The starting design was a 92-residue minibinder directed at a Lactobacillales protein, the HicB-like antitoxin of toxin-antitoxin system domain-containing protein.

Target sequence: MIEDKVYIYPIYITVDLAEEYPYFVEIPDVEGYTQGKDLAEAITMARDYIGFAVIDKLEQNEPLPLPDQIAYQQKNTQIKTLVDINFKKYKAQRDNKVVKKTLTIPNYLNELGIERGINFSLTLTEALKEKLGV

Starting binder sequence: GLQERKKELEEAIALAKESKEESPKLSKEEQKELYEILIDVQFPDGKGKGVFVAFLEQMPAASAFGFAIRALSRVLEDVEEAIAAEEAARNQ

Folding the sequences together gives this model.
Amino acid sequence: MIEDKVYIYPIYITVDLAEEYPYFVEIPDVEGYTQGKDLAEAITMARDYIGFAVIDKLEQNEPLPLPDQIAYQQKNTQIKTLVDINFKKYKAQRDNKVVKKTLTIPNYLNELGIERGINFSLTLTEALKEKLGV
Amino acid sequence: GLQERKKELEEAIALAKESKEESPKLSKEEQKELYEILIDVQFPDGKGKGVFVAFLEQMPAASAFGFAIRALSRVLEDVEEAIAAEEAARNQ
Repeated sequence: MIEDKVYIYPIYITVDLAEEYPYFVEIPDVEGYTQGKDLAEAITMARDYIGFAVIDKLEQNEPLPLPDQIAYQQKNTQIKTLVDINFKKYKAQRDNKVVKKTLTIPNYLNELGIERGINFSLTLTEALKEKLGV
Repeated sequence: GLQERKKELEEAIALAKESKEESPKLSKEEQKELYEILIDVQFPDGKGKGVFVAFLEQMPAASAFGFAIRALSRVLEDVEEAIAAEEAARNQ
């Protein structure tokens, strides 16, 4: 039930060049924080945080956090900017991302699986979907 | 109240600073336990806690604790401003 729509969220950045991650980001509408080593990383991490936070809430049947719904007082030392995100596309990218896992299984299962032509990756994916209720 | 909240945040910040110093010696399980303690203080109603812990786990531990210090300090600043506002209202 995620609309194919772009949402715009304000983010607020404090720059402190003495810090390991100089760009500290506050995202009031999702009550979140992130950081970056430069402005581009800070914005990218902010978009990812918003995506992850909103998708997590929607998967828990919570309302989508709308932008600009929380009263927030910008500090005069902060830079305000805007971040765009399409949650439908973000979720599709997350759901289609594949990762490699190094796993240990009993040798007899490995040998039988190879002999029988089992697709280990597909078998694991299906088992995880069943265990996670997805 | 706000004074109790301030004390909790100050203690969490001290723990995060100690944890940052000890980070090379911490196992992944110890790191996660510490993140959860710190985040419980930051999110007392539990909202957003799991997302924030997952985010911290994506960083090297020293960087994650440094980030936690900054986030908790920002929350403490808000609490201190709220305390000051209550005192100003009481003294007007």

Every structure and binding outcome described here came from computation, not experiment.

The binder sat on the target mainly through two helices. Helix 3 brought Val51, Phe52, Ala54 and Phe55 against a largely hydrophobic patch around target Tyr49. Helix 4 lay across the target's strands, with Phe67, Arg70, Ala71, Arg74 and Val75 covering a surface that included target Phe24, Glu26 and Tyr33. Each mutant was made from, and compared with, the best design up to that point, called the parent sequence.

## Mutant 1: p.Phe43Asn

Binder Phe43, in a loop, only grazed target Glu31. The p.Phe43Asn variant was predicted to bind about as well as the parent sequence and was not kept. Asn43 made the same faint contact, suggesting that the phenyl ring had contributed little.

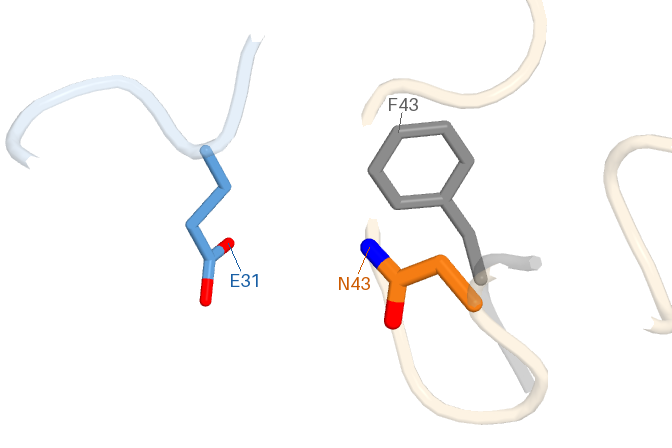
The p.Phe43Asn edit beside target Glu31, with the old side chain in gray, the new one in orange and the target in blue. Each close-up shows one of several predicted models, with close polar atoms joined by dashes; a bond that most other predictions lack is treated as absent in the text.

## Mutant 2: p.Arg70Gln

Arg70, on binder helix 4, rested against target Glu19 and Phe24 and hydrogen-bonded to the backbone of target Tyr21. Our model estimated that p.Arg70Gln diminished binding, so the edit was dropped. The mutant could not be placed reliably, leaving its contacts unknown. Glutamine, shorter and uncharged, may have been a poorer partner for this acidic target loop.

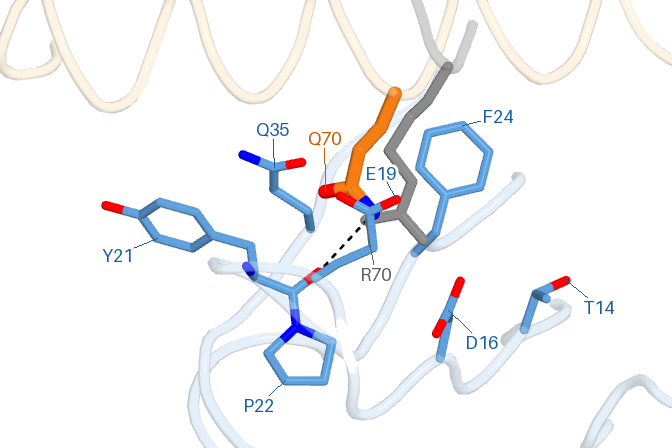
The p.Arg70Gln edit among target residues including Asp16, Glu19, Tyr21 and Phe24.

## Mutant 3: p.Phe52Ser+p.Arg74Leu

Binder Phe52, on helix 3, touched target Tyr33 and Tyr49. Binder Arg74, on helix 4, lay against target Tyr33 and formed a salt bridge with Glu26, close to target Lys75. When p.Phe52Ser+p.Arg74Leu was introduced, the modelled complex was weaker, and the parent sequence stood. No dependable structure emerged. Losing the aromatic ring, the positive charge or both could have been responsible.

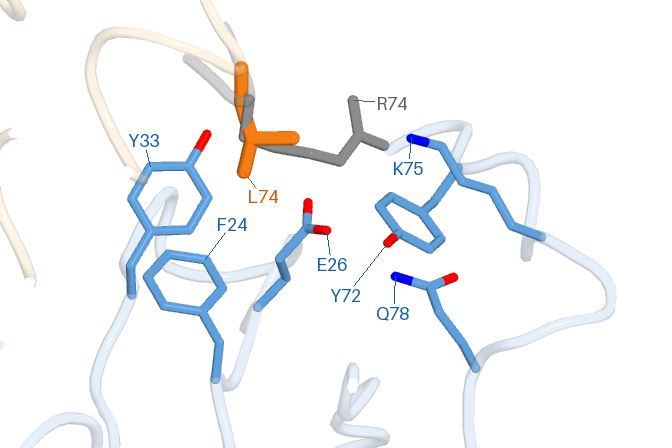
The p.Arg74Leu edit with target residues including Phe24, Glu26, Tyr33 and Lys75.

## Mutant 4: p.Phe43Tyr+p.Phe55His

Binder Phe43 brushed target Glu31, while Phe55 on helix 3 nestled against target Thr34, Met45 and Tyr49. With p.Phe43Tyr+p.Phe55His in place, the binder was predicted to outperform the parent sequence, and both edits were carried forward.

Tyr43 settled against target Glu31 and hydrogen-bonded to its backbone. His55 stayed against target Thr34 and Tyr49, left Met45, and formed a hydrogen bond with Thr34. Binder Phe52 lost its contact with target Tyr49. Each edit kept a ring while adding a polar group that found a partner, which plausibly explained the gain, although neither could be credited alone.

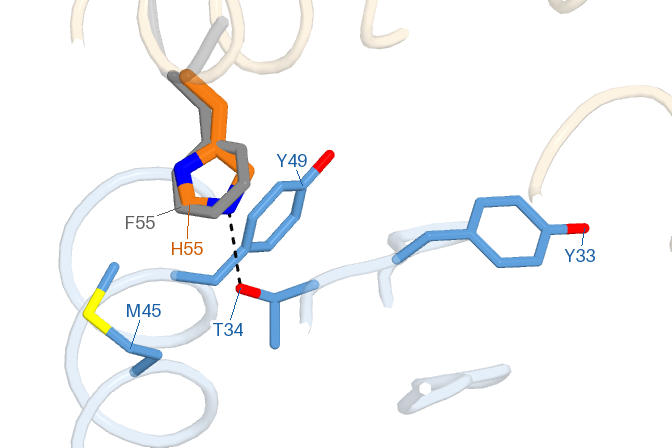
The p.Phe55His edit with target Tyr33, Thr34, Met45 and Tyr49.

## Mutant 5: p.Val75Tyr

In the new parent sequence, Val75 on helix 4 made only light contact with target Tyr33. The p.Val75Tyr variant was predicted to bind worse and was set aside.

Tyr75 leaned on target Tyr33 and hydrogen-bonded to the Glu31 backbone. Other contacts appeared, including a salt bridge from binder Lys47 to target Glu62, but binder Tyr43 and His55 lost their packing against target Glu31 and Thr34, respectively. The large ring may have won its own contacts at the expense of the surrounding fit.

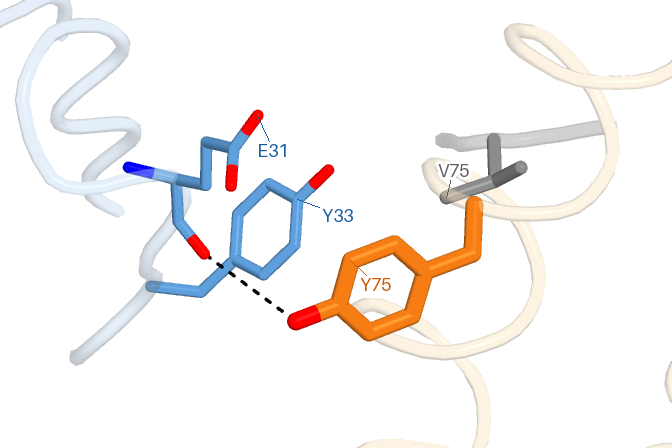
The p.Val75Tyr edit beside target Glu31 and Tyr33.

## Mutant 6: p.Asp78Lys

Asp78, on binder helix 4, sat near target Glu26, which was also negatively charged. Our model estimated that p.Asp78Lys greatly boosted binding, and the mutant became the parent sequence.

Lys78 formed a salt bridge with target Glu26 and a hydrogen bond with Tyr33, while binder Glu77 gained a salt bridge to target Lys75. The gain was probably so large because reversing the charge both removed a repulsion and supplied an attraction.

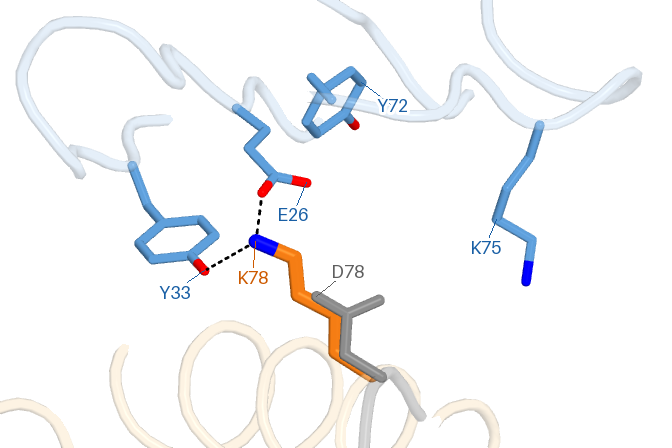
The p.Asp78Lys edit with target Glu26, Tyr33, Tyr72 and Lys75.

## Mutant 7: p.Arg74Lys

Binder Arg74 now contacted target Phe24 and Tyr33, paired with Glu26 and hydrogen-bonded to Tyr72. When p.Arg74Lys was introduced, the computed complex was far weaker, so arginine stayed.

Lys74 still touched both rings and remained near the like charge of target Lys75, but it made neither the salt bridge nor the hydrogen bond. Binder Tyr43, Phe52 and His55 also lost contacts, though a few others formed. Positive charge alone was apparently insufficient here. Arginine's longer reach and broad guanidinium group can engage several partners in a way that lysine's compact tip often cannot.

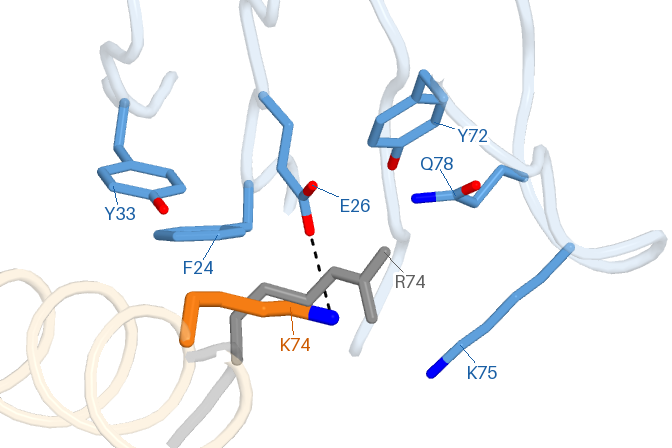
The p.Arg74Lys edit among target residues including Phe24, Glu26, Tyr33 and Tyr72.

## Mutant 8: p.Phe67Leu

Phe67, on binder helix 4, covered target Phe24, Tyr33, Thr34 and Gln35. With p.Phe67Leu in place, the binder was predicted to outperform the parent sequence by a wide margin, and the edit was kept.

Leu67 reached the same target residues. One turn away, binder Ser63 traded its hydrogen bond to target Glu20 for one to Tyr21, lay against that ring, and bonded through its backbone to target Gln35. Binder Val75 lost touch with target Tyr33. The smaller leucine may have let this end of the helix seat more comfortably while still covering the site.

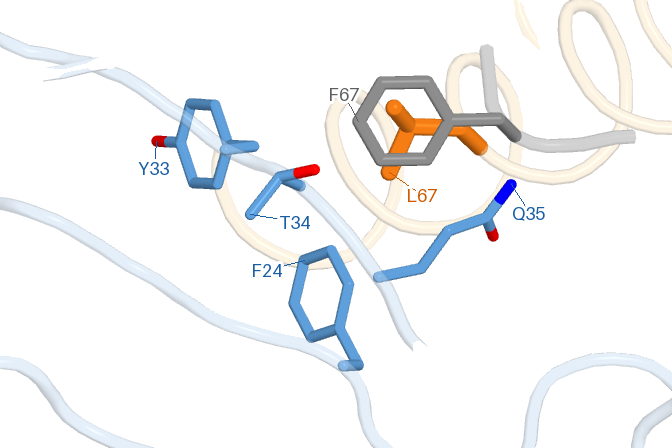
The p.Phe67Leu edit with target Phe24, Tyr33, Thr34 and Gln35.

## Mutant 9: p.Pro24Ala+p.Ser63Ala

Binder Pro24, in helix 1, had no lasting contact with the target, whereas Ser63 in helix 4 hydrogen-bonded to target Tyr21 and Gln35. The p.Pro24Ala+p.Ser63Ala variant was expected to bind about equally and was not adopted. Ala63 lost the bond to Tyr21 but still touched its ring and kept the backbone bond to Gln35, hinting that the serine hydroxyl mattered little.

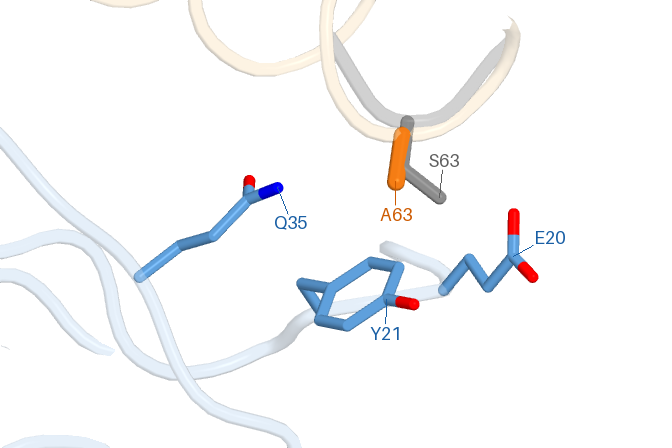
The p.Ser63Ala edit with target Glu20, Tyr21 and Gln35.

## Mutant 10: p.Phe52Met+p.Ala71Val

In this parent sequence, binder Phe52 touched both target Tyr33 and Tyr49, and Ala71 on helix 4 also met Tyr33. Our model estimated that p.Phe52Met+p.Ala71Val reduced binding, and both edits were discarded.

Met52 reached only target Tyr49. Val71 added a contact with target Phe24, but binder Leu67 and Arg74 both came away from Tyr33. The fit around that tyrosine seemed to have suffered, whether from the missing ring, the bulkier valine or both.

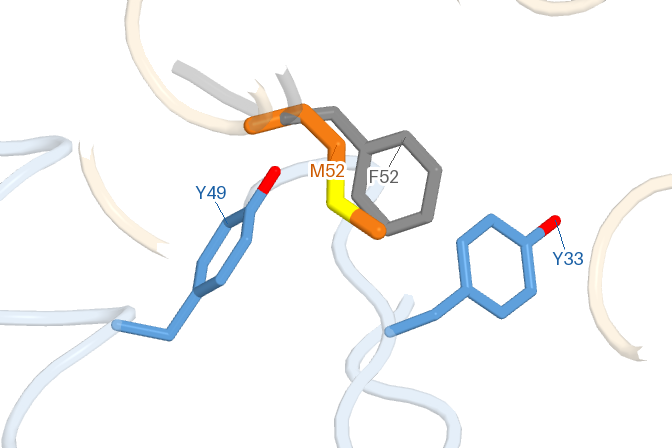
The p.Phe52Met edit beside target Tyr33 and Tyr49.

## Mutant 11: p.Arg70Ile+p.Arg74Lys

Binder Arg70 lay along target Glu19 and Phe24, and binder Arg74 engaged target Phe24, Glu26, Tyr33 and Tyr72. Introducing p.Arg70Ile+p.Arg74Lys made the predicted complex much weaker, so both arginines were retained.

Ile70 and Lys74 each packed against target Phe24 alone, and the bonds to Glu26 and Tyr72 disappeared. Since p.Arg74Lys had been very costly by itself, it could have accounted for much of the loss, leaving isoleucine's share uncertain.

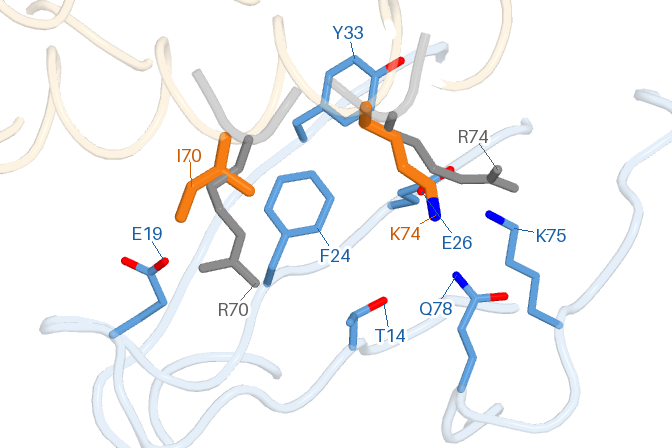
The p.Arg70Ile+p.Arg74Lys edits among target residues including Glu19, Phe24, Glu26 and Tyr33.

## Mutant 12: p.Leu26Met

Binder Leu26 sat in a loop without any consistent target contact. With p.Leu26Met in place, the binder roughly matched the parent sequence in predicted affinity, and the edit was left behind. Met26 found no steady partner either, as would be expected of a conservative swap away from the interface.

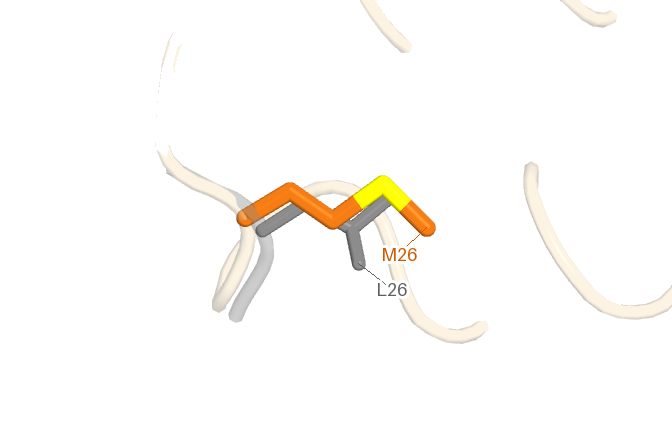
The p.Leu26Met edit, with no target residue near enough to be drawn.

## Mutant 13: p.Ser63Ala

Binder Ser63 touched and hydrogen-bonded to target Tyr21, while its backbone bonded to target Gln35. The p.Ser63Ala variant was predicted to bind about as well as the parent sequence, which stayed unchanged. Ala63 again kept the ring contact and the backbone bond. Tested alone, the edit gave clearer evidence that the hydroxyl was dispensable, perhaps because water could satisfy it about as well as the target did.

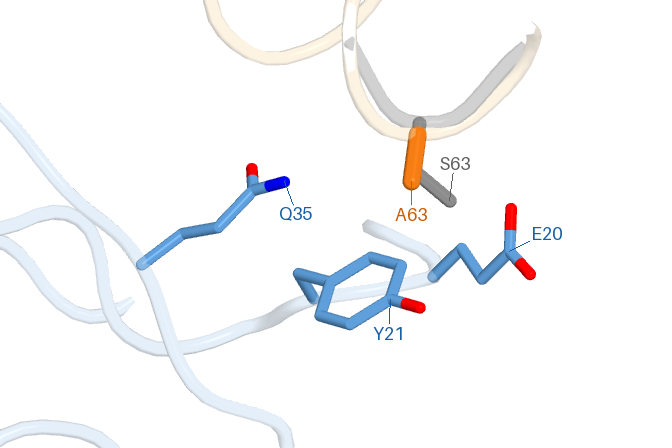
The p.Ser63Ala edit near target Glu20, Tyr21 and Gln35.

## Mutant 14: p.Glu21Lys+p.Lys47Ser

Binder Glu21, in helix 1, had no stable target contact, and the binder's loop residue Lys47 only skimmed target Glu31. Our model estimated that p.Glu21Lys+p.Lys47Ser sharply diminished binding, and the pair was rejected. The mutant's position on the target was too uncertain to interpret, and the sparse original contacts did not explain the loss.

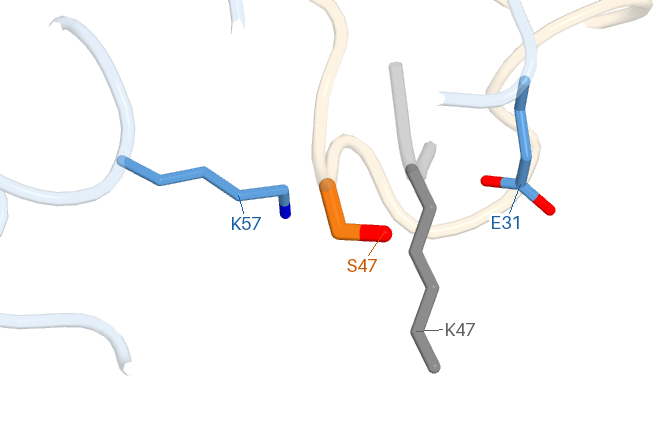
The p.Lys47Ser edit near target Glu31 and Lys57, with the mutant laid onto the pose of the parent sequence.

## Mutant 15: p.Leu67Phe+p.Arg74Asp

Binder Leu67 rested on target Phe24 and Tyr33 through Gln35. Binder Arg74 shared those two rings and bonded to target Glu26 and Tyr72. When p.Leu67Phe+p.Arg74Asp was introduced, the modelled complex was far weaker, and neither edit was kept.

Phe67 touched the same residues as leucine. Asp74 hydrogen-bonded to target Tyr33 but set a negative charge beside Glu26, and helix 3 lost some packing. Both edits probably hurt, since one undid an earlier gain and the other replaced a salt bridge with a repulsion.

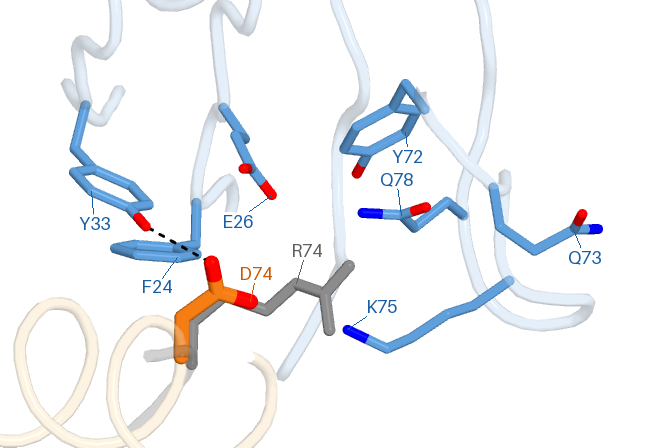
The p.Arg74Asp edit among target residues including Glu26, Tyr33, Tyr72 and Lys75.

## Mutant 16: p.Met59Tyr

Binder Met59, in a loop, made glancing contact with target Gln35. With p.Met59Tyr in place, computed binding was about level with that of the parent sequence, so methionine stayed. Tyr59 lay against target Tyr21 and Gln35, binder Val75 regained target Tyr33, and binder Ser63 switched its hydrogen bond from target Tyr21 to Glu20. The added packing may have been offset by this rearrangement, or simply worth little.

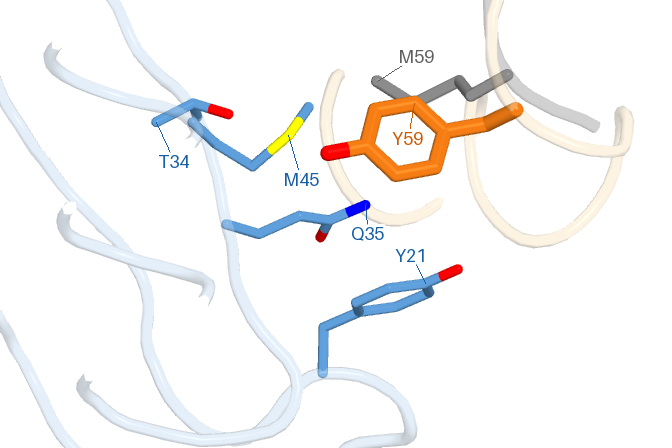
The p.Met59Tyr edit with target Tyr21, Thr34, Gln35 and Met45.

## Mutant 17: p.His55Phe+p.Lys78Asp

Binder His55 hydrogen-bonded to target Thr34 and touched Tyr49, while binder Lys78 paired with target Glu26. The p.His55Phe+p.Lys78Asp variant was predicted to bind far worse and was dropped.

Phe55 contacted target Met45 and Tyr49 but offered Thr34 no hydrogen bond, and Asp78 merely brushed target Lys75. Binder Arg70 gained a salt bridge to target Glu19, while binder Ser63 lost contacts. Given the earlier effect of p.Asp78Lys alone, reversing it was probably a major cause. The share due to position 55 remained unresolved.

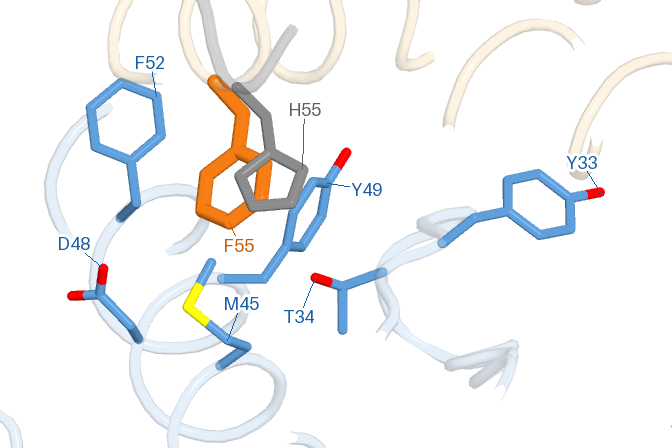
The p.His55Phe edit among target residues including Thr34, Met45 and Tyr49.

## Mutant 18: p.Gln42Leu+p.Ser63Ala

Gln42, on binder helix 2, just reached target Tyr33, and binder Ser63 engaged target Tyr21 and Gln35. Our model estimated that p.Gln42Leu+p.Ser63Ala left binding essentially unchanged, and the parent sequence stood. Ala63 behaved as before. Leu42 made fuller contact with target Tyr33 while binder Arg74 lost its own, so one contact may simply have replaced another.

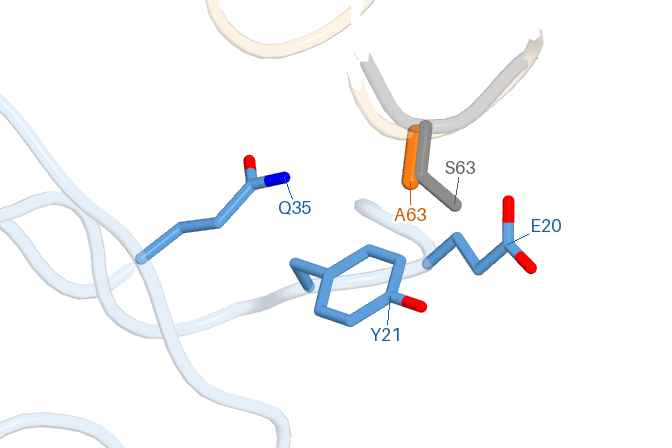
The p.Ser63Ala edit alongside target Glu20, Tyr21 and Gln35.

## The resulting design

The best design was mutant 8, which differed from the start by p.Phe43Tyr+p.Phe55His+p.Phe67Leu+p.Asp78Lys. It was predicted to bind far better than the starting design, and its interface was modelled with confidence.

Final binder sequence: GLQERKKELEEAIALAKESKEESPKLSKEEQKELYEILIDVQYPDGKGKGVFVAHLEQMPAASAFGLAIRALSRVLEKVEEAIAAEEAARNQ

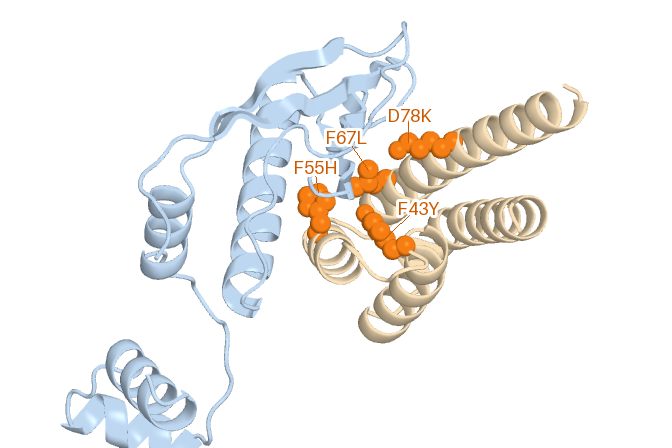
The whole final complex, with the target in pale blue, the binder in pale orange and the side chains that differ from the start as orange spheres.

## What this target wanted from a binder

The predictions favored positive charge facing target Glu26, supplied by arginine at binder position 74 and lysine at 78, with binder Glu77 paired to target Lys75 alongside. Over target Phe24 and Tyr33, they preferred leucine to phenylalanine at binder position 67. Beside the target's acidic loop, arginine did better than glutamine at position 70.

On helix 3, the favored design kept hydrophobic Val51, Phe52 and Ala54 against the patch around target Tyr49. Rings able to hydrogen-bond, binder Tyr43 and His55, were favored as a pair. Binder position 63 accepted serine or alanine, and the edits tried at 24, 26, 42 and 59 made little predicted difference.

The predictions argued against aspartate near target Glu26, against replacing binder Arg74 even with lysine, and against a bulky tyrosine at position 75. Replacing binder Phe52, enlarging Ala71, and changing Glu21 and Lys47 were also disfavored, although each was tested only as part of a pair.